# Fitting a nanobody to ribosomal protein uL23

A helical phenylalanine, with tyrosine and leucine nearby, marks this site on the large ribosomal subunit protein uL23 of Heliobacterium modesticaldum.

Target sequence: MRSPYDVLKKPVITERSMDLAQENKYTFVVEPKANKIEIKHAVEQLFNVKVLDVHTMNVKGKPKRMGKYAGRTADKKKAIVTLKEGDKIEIFEGV

Starting nanobody: DVQLVESGGGLVQPGGSLRLSCAASGFTFREYAMSWFRQAPGKEREFIGAILWLEGLTYYAVSEKGRFTISRDNSKNTLYLQMNSLRPEDTAVYYCAAGRGYNNLRREESYDYWGQGTLVTVSS

Modelled complex:
Amino acid sequence: MRSPYDVLKKPVITERSMDLAQENKYTFVVEPKANKIEIKHAVEQLFNVKVLDVHTMNVKGKPKRMGKYAGRTADKKKAIVTLKEGDKIEIFEGV
Amino acid sequence: DVQLVESGGGLVQPGGSLRLSCAASGFTFREYAMSWFRQAPGKEREFIGAILWLEGLTYYAVSEKGRFTISRDNSKNTLYLQMNSLRPEDTAVYYCAAGRGYNNLRREESYDYWGQGTLVTVSS
């Protein structure tokens, strides 16, 4: 089983993800090869919460300049986790 | 053995700046949330802020926004607190703390390890 710190790459903090947080849904960039079970366990372990559901989506990399060369950012996997009513992830509330 | 050792405290005039360091050893630094607390004479220890396993993921007590900046250098196992525009009410013993939980960051009970503290005195 992957380390939770290798599964969860970073929180996604946008206007949309903060709207979702009001519905007890929290968005993370995750390891592309992580499955829903690994994501659930990582969130539960790190934040001491109960995860009811995990939805994943693949996000294609974007074009970028690399000096004289065109390239793309790496593809990302995002996960939206739904928490048990009453559970929260504090970092999203005080940002 | 786990150790957290604060340094950089001292006497500073109002309006001055100090940078505190917390050197960590005996645990996997990058896996711990790190935080700063302070305790003024006659008062309860209060939360200043925390930084999670990722750089830039900081969470501050509302009263400290804008003057204090927390950072970490995982390659040096060191936590920092940059304090600017210091005031006499900032006089306190400053503690660093480490914990593996990333919720309830304001609570002392969330942290497994504590330093002995470094004294900061802001006075004319």

All structures and outcomes here are computed rather than measured, with each swap judged by how convincing its modelled interface looks. Numbering runs sequentially along each chain, not by an antibody scheme.

The nanobody starts with all three binding loops engaged. CDR1 meets target Y5 and D6, CDR2 covers a largely hydrophobic surface including target L8, F47 and I91, and CDR3 hydrogen-bonds around target F47 and E90. Each step is compared with the working design, the best so far.

## L to Y at position 52, Y to R at 59, G to I at 101

What do these swaps across CDR2 and CDR3 do? Predicted binding is stronger, and all three enter the working design.

Binder Y52 rests against target I91, as leucine did. R59 replaces tyrosine's packing with hydrogen bonds to the target backbone at I91 and E93, while I101 reaches target F47 and N48, where glycine only grazed L46. No swap can be credited alone.

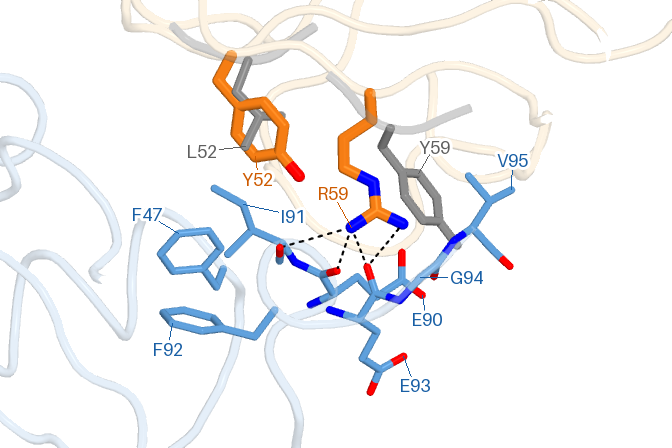
Y to R at position 59 and L to Y at 52 near target I91 and E93, with old side chains gray, new ones orange and target residues blue. Dashes in these pictures mark polar contacts in a single prediction; a bond that most other predictions lack is treated as absent in the text.

## E to M at position 31, Y to I at 52, N to L at 103

How does a hydrophobic swap in each loop fare? Predicted binding is far weaker, and the variant is dropped.

It cannot be placed reliably on the target. Binder N103 had hydrogen-bonded to the target backbone at F47, K88 and E90, which leucine's side chain cannot do. That is a plausible cause, though the other swaps may contribute.

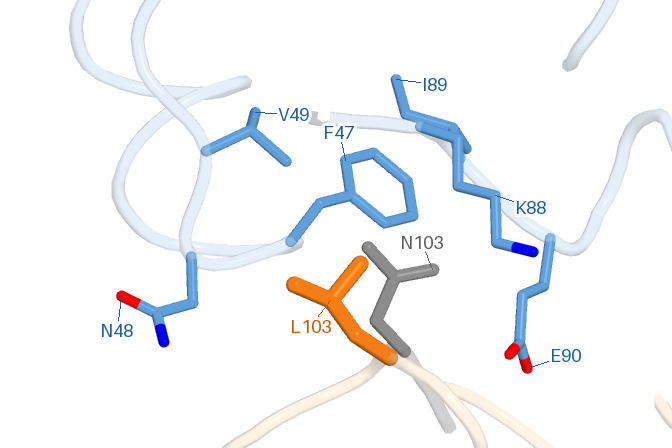
N to L at position 103, overlaid on the earlier pose near target F47, K88 and E90.

## Y to I at position 52

What does isoleucine do here alone? The variant is expected to be a weaker binder, so Y52 stays.

The contact with target I91 disappears, and neighbouring binder W53 loses its packing against target F47. The shorter, branched side chain probably lacks the reach.

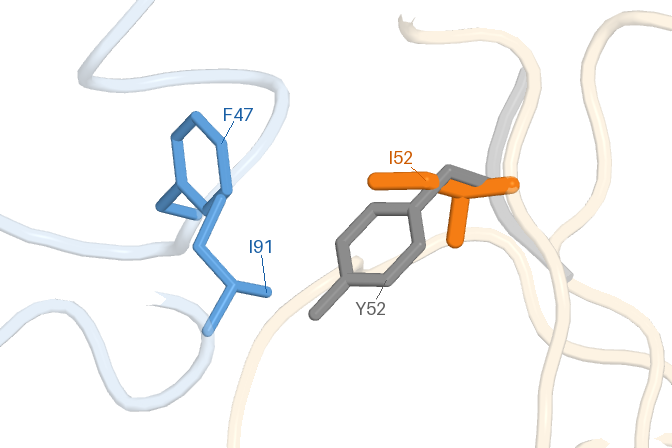
Y to I at position 52, beside target F47 and I91.

## N to D at position 103

What happens when this CDR3 amide becomes an acid? Predicted binding is much weaker, and N103 is kept.

No dependable bound arrangement emerges. Aspartate is about asparagine's size, but its side chain cannot donate hydrogen bonds, and its charge likely sits badly among the target's backbone carbonyls.

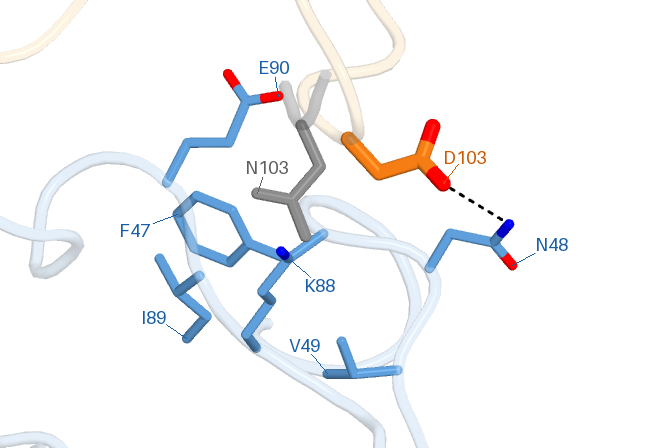
N to D at position 103, beside target F47, K88 and E90.

## L to Y at position 54

How does a ring suit this CDR2 position? Predicted binding is essentially unchanged, and L54 remains.

Leucine touches K9 and K10 on a target strand, whereas tyrosine touches only K10. There appears to be room for bulk here, but no reward.

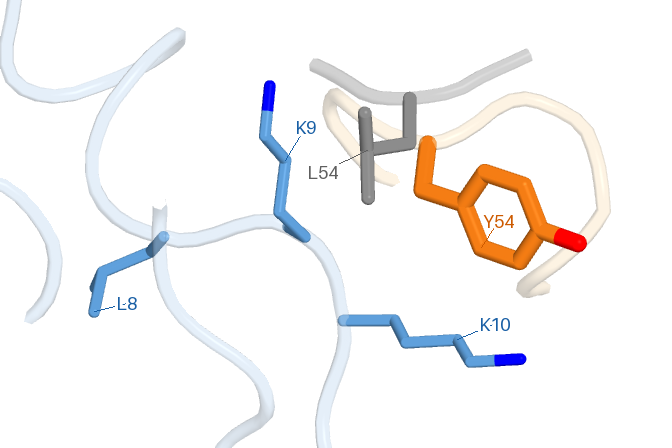
L to Y at position 54, beside target L8, K9 and K10.

## Y to S at position 52

What follows from a small polar residue here? Predicted binding weakens, so the working design stands.

Serine loses tyrosine's contact with target I91, and binder W53 lets go of target L8. As with isoleucine, too little reach is a likely reason.

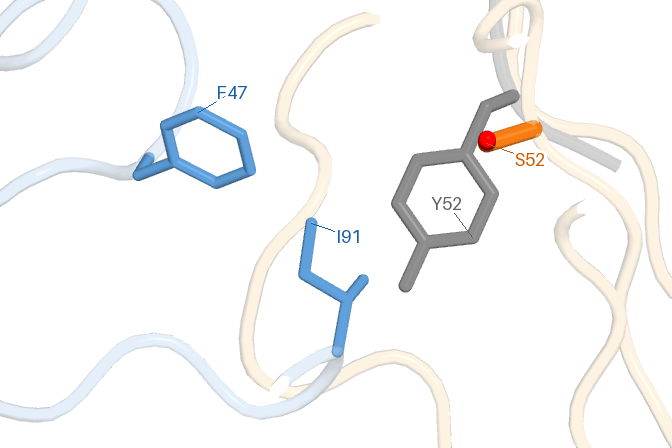
Y to S at position 52, with target F47 and I91.

## R to W at position 59

How does tryptophan compare with arginine in CDR2? It gives a weaker predicted binder, and R59 stays.

The ring lies against target E90, but the hydrogen bonds to the target backbone at I91 and E93 are gone. This stretch seems to prefer a flexible hydrogen-bond donor.

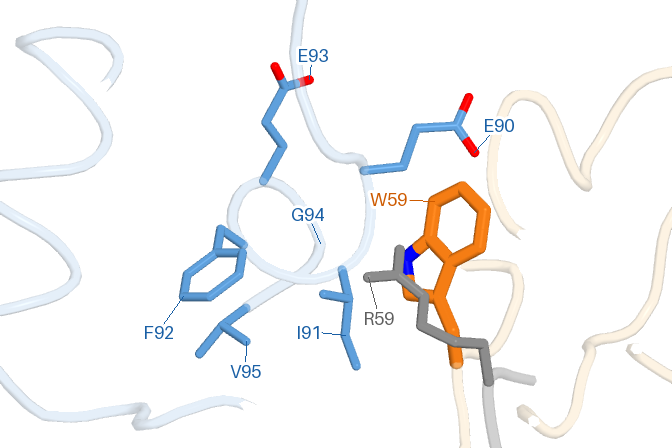
R to W at position 59, near target E90, I91 and E93.

## R to N at position 59, I to P at 101, R to K at 106

What comes of these smaller side chains? Binding is predicted to be weaker, and none is kept.

Binder P101 preserves the packing against target F47 and N48, and K106 gives up only a glancing contact. N59 no longer reaches the target backbone, making it the likeliest cause, though it is not isolated.

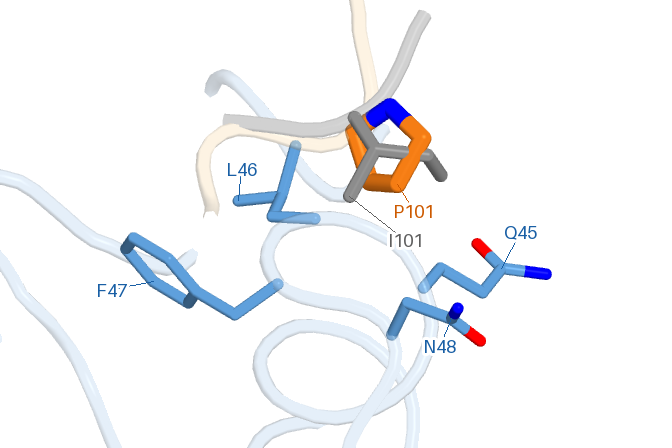
I to P at position 101, near target F47 and N48.

## R to H at position 100, N to I at 103, N to Q at 104

How does this reworking of CDR3 turn out? The variant is expected to be a far weaker binder and is set aside.

Its placement on the target is uncertain. Binder R100 had only brushed the target, and N104 had bonded to target E90 through its backbone, so suspicion falls mainly on losing the N103 amide.

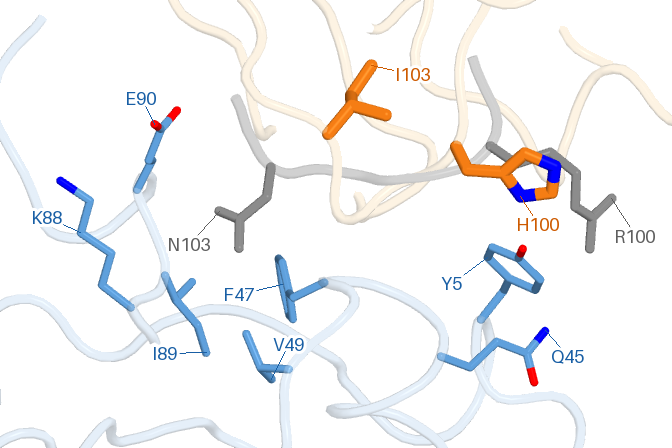
N to I at position 103 and R to H at 100, overlaid on the earlier pose near target Y5, F47 and E90.

## R to N at position 30, W to P at 53

What do these CDR1 and CDR2 swaps do together? Predicted binding is far weaker, and the pair is discarded.

Binder R30 had formed a salt bridge with target D6, and W53 had nestled against target Y5, L8, L46 and F47. The variant has no trustworthy modelled placement, so contacts cannot show whether one swap or the combination is responsible.

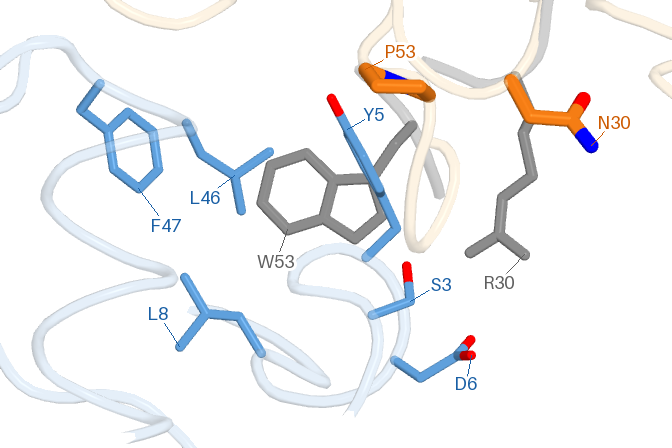
W to P at position 53 and R to N at 30, overlaid on the earlier pose near target Y5, D6 and L8.

## Y to S at position 52, Y to G at 102, N to K at 104

What if two tyrosines go and a lysine arrives? A weaker binder is predicted, so nothing carries forward.

Binder S52 again misses target I91. G102 keeps the backbone hydrogen bond to target L46 but loses the packing against L46 and F47, and K104 touches target E90 without the earlier hydrogen bond. Serine alone was already costly, leaving the others' share unclear.

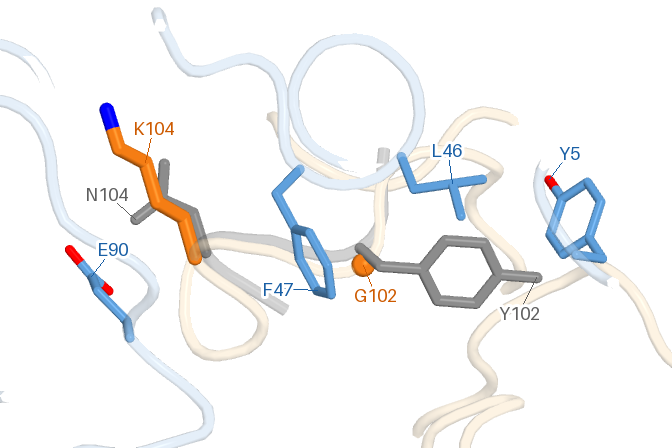
Y to G at position 102 and N to K at 104, near target L46, F47 and E90.

## I to Q at position 101, Y to G at 102, N to K at 104

How do the same CDR3 swaps fare alongside glutamine? Predicted binding is again weaker, and the working design holds.

Binder K104 retains the backbone bond to target E90, but Q101 and G102 both give up packing against target F47. Uncovering that hydrophobic surface may explain the decline.

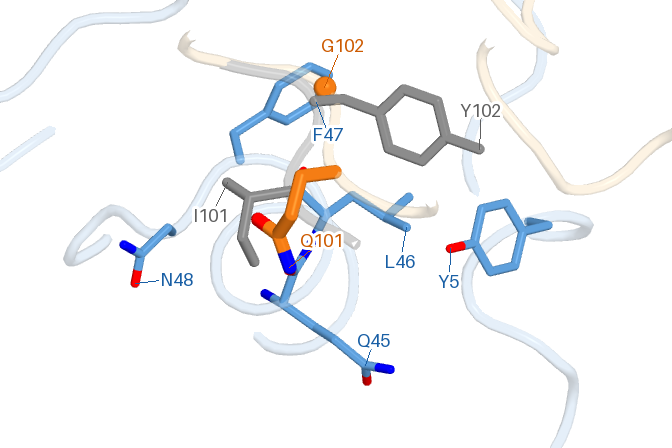
Y to G at position 102 and I to Q at 101, near target L46, F47 and N48.

## W to P at position 53

What does proline do by itself? Predicted binding is stronger, and P53 joins the working design.

Proline makes no lasting target contact, surrendering tryptophan's packing and its hydrogen bonds to the target backbone at Y5 and L8. However, binder L54 now meets target P11, and binder E55 meets target K10. Proline may shape CDR2 to suit that strand. The earlier paired result therefore seems to involve N30, alone or combined with proline.

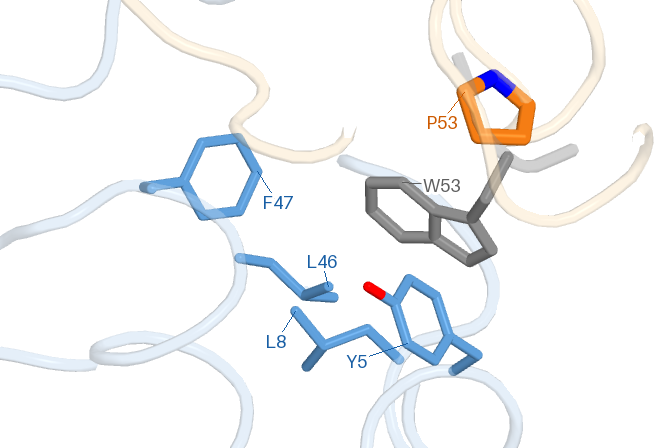
W to P at position 53, near target Y5, L8, L46 and F47.

## Y to S at position 102

How does serine serve at this CDR3 position? The variant is expected to be a much weaker binder, so Y102 stays.

Tyrosine had covered target Y5, L46 and F47, and with serine no convincing complex is modelled. Its ring may matter more now that binder W53 no longer shares that patch.

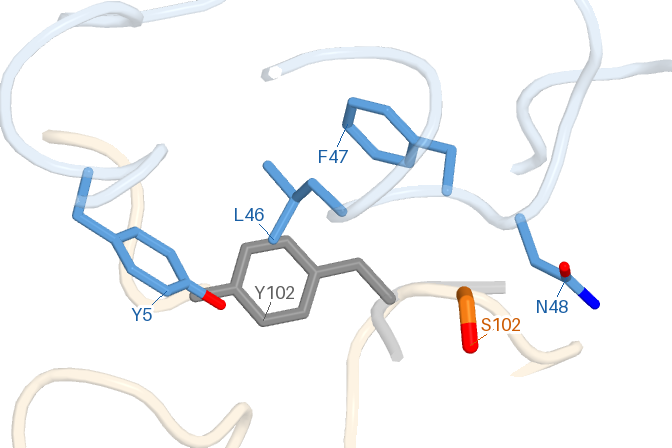
Y to S at position 102, near target Y5, L46 and F47.

## R to G at position 30, I to H at 101

What do glycine in CDR1 and histidine in CDR3 bring? The result is expected to be a stronger binder, and both swaps are adopted.

Binder G30 forfeits the salt bridge to target D6, while H101 trades packing against target F47 for a hydrogen bond to the backbone of target Q45. Binder E55 also gains a salt bridge with target K10. These polar gains may outweigh the losses, but neither swap is tested alone.

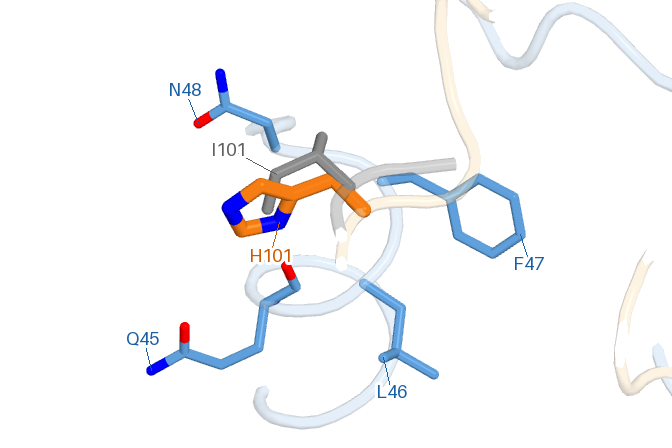
I to H at position 101, near target Q45 and F47.

## Y to I at position 102

How does an aliphatic side chain compare with the ring? Predicted binding is far weaker, and Y102 is retained.

Isoleucine keeps the backbone bond to target L46 and still touches L46 and F47, but misses target Y5. Binder P53 and L54 pick up that contact, apparently without compensating. Hydrophobicity alone seems a poor substitute for the ring's breadth.

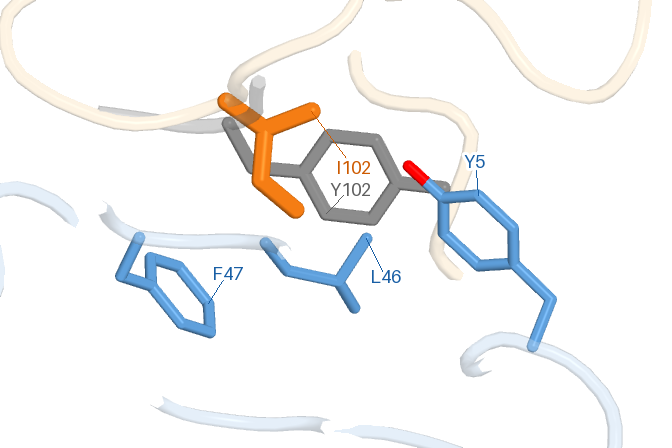
Y to I at position 102, with target Y5, L46 and F47.

## What this target wants from a binder

The best design overall carries G30, Y52, P53, R59 and H101. Its interface is modelled with confidence, and its predicted binding is far stronger than the starting nanobody's.

Final sequence: DVQLVESGGGLVQPGGSLRLSCAASGFTFGEYAMSWFRQAPGKEREFIGAIYPLEGLTRYAVSEKGRFTISRDNSKNTLYLQMNSLRPEDTAVYYCAAGRHYNNLRREESYDYWGQGTLVTVSS

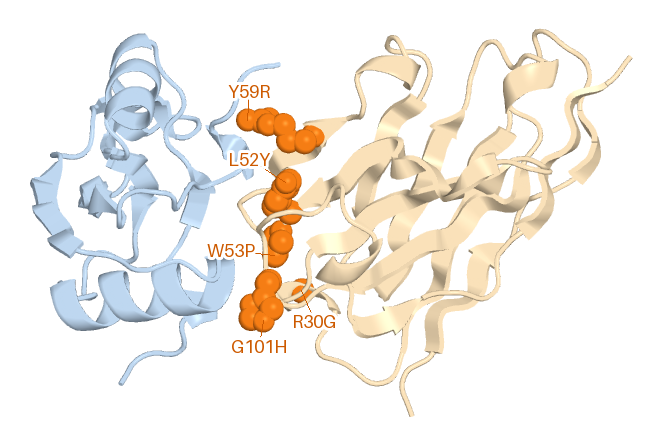
The whole final complex, with the target pale blue, the binder pale orange and side chains that differ from the start as orange spheres.

The predictions favor a CDR3 built around binder Y102 and N103: a broad ring across target Y5, L46 and F47, and a neutral amide bonding to the target backbone at F47, K88 and E90. The binder backbone at 104 and 105, along with R106, also engages target E90. Histidine at binder position 101 is favored together with glycine at 30.

In CDR2, they favor tyrosine at 52 to reach target I91, and arginine at 59 to donate hydrogen bonds to the nearby target backbone. Proline is preferred to tryptophan at 53 despite having no steady contact, with binder L54 and E55 meeting the target strand at P11 and K10.

The swaps to avoid, by these predictions, are small or aliphatic residues at binder position 102, acidic or hydrophobic ones at 103, isoleucine or serine at 52, tryptophan at 59, and asparagine at 30 paired with proline at 53.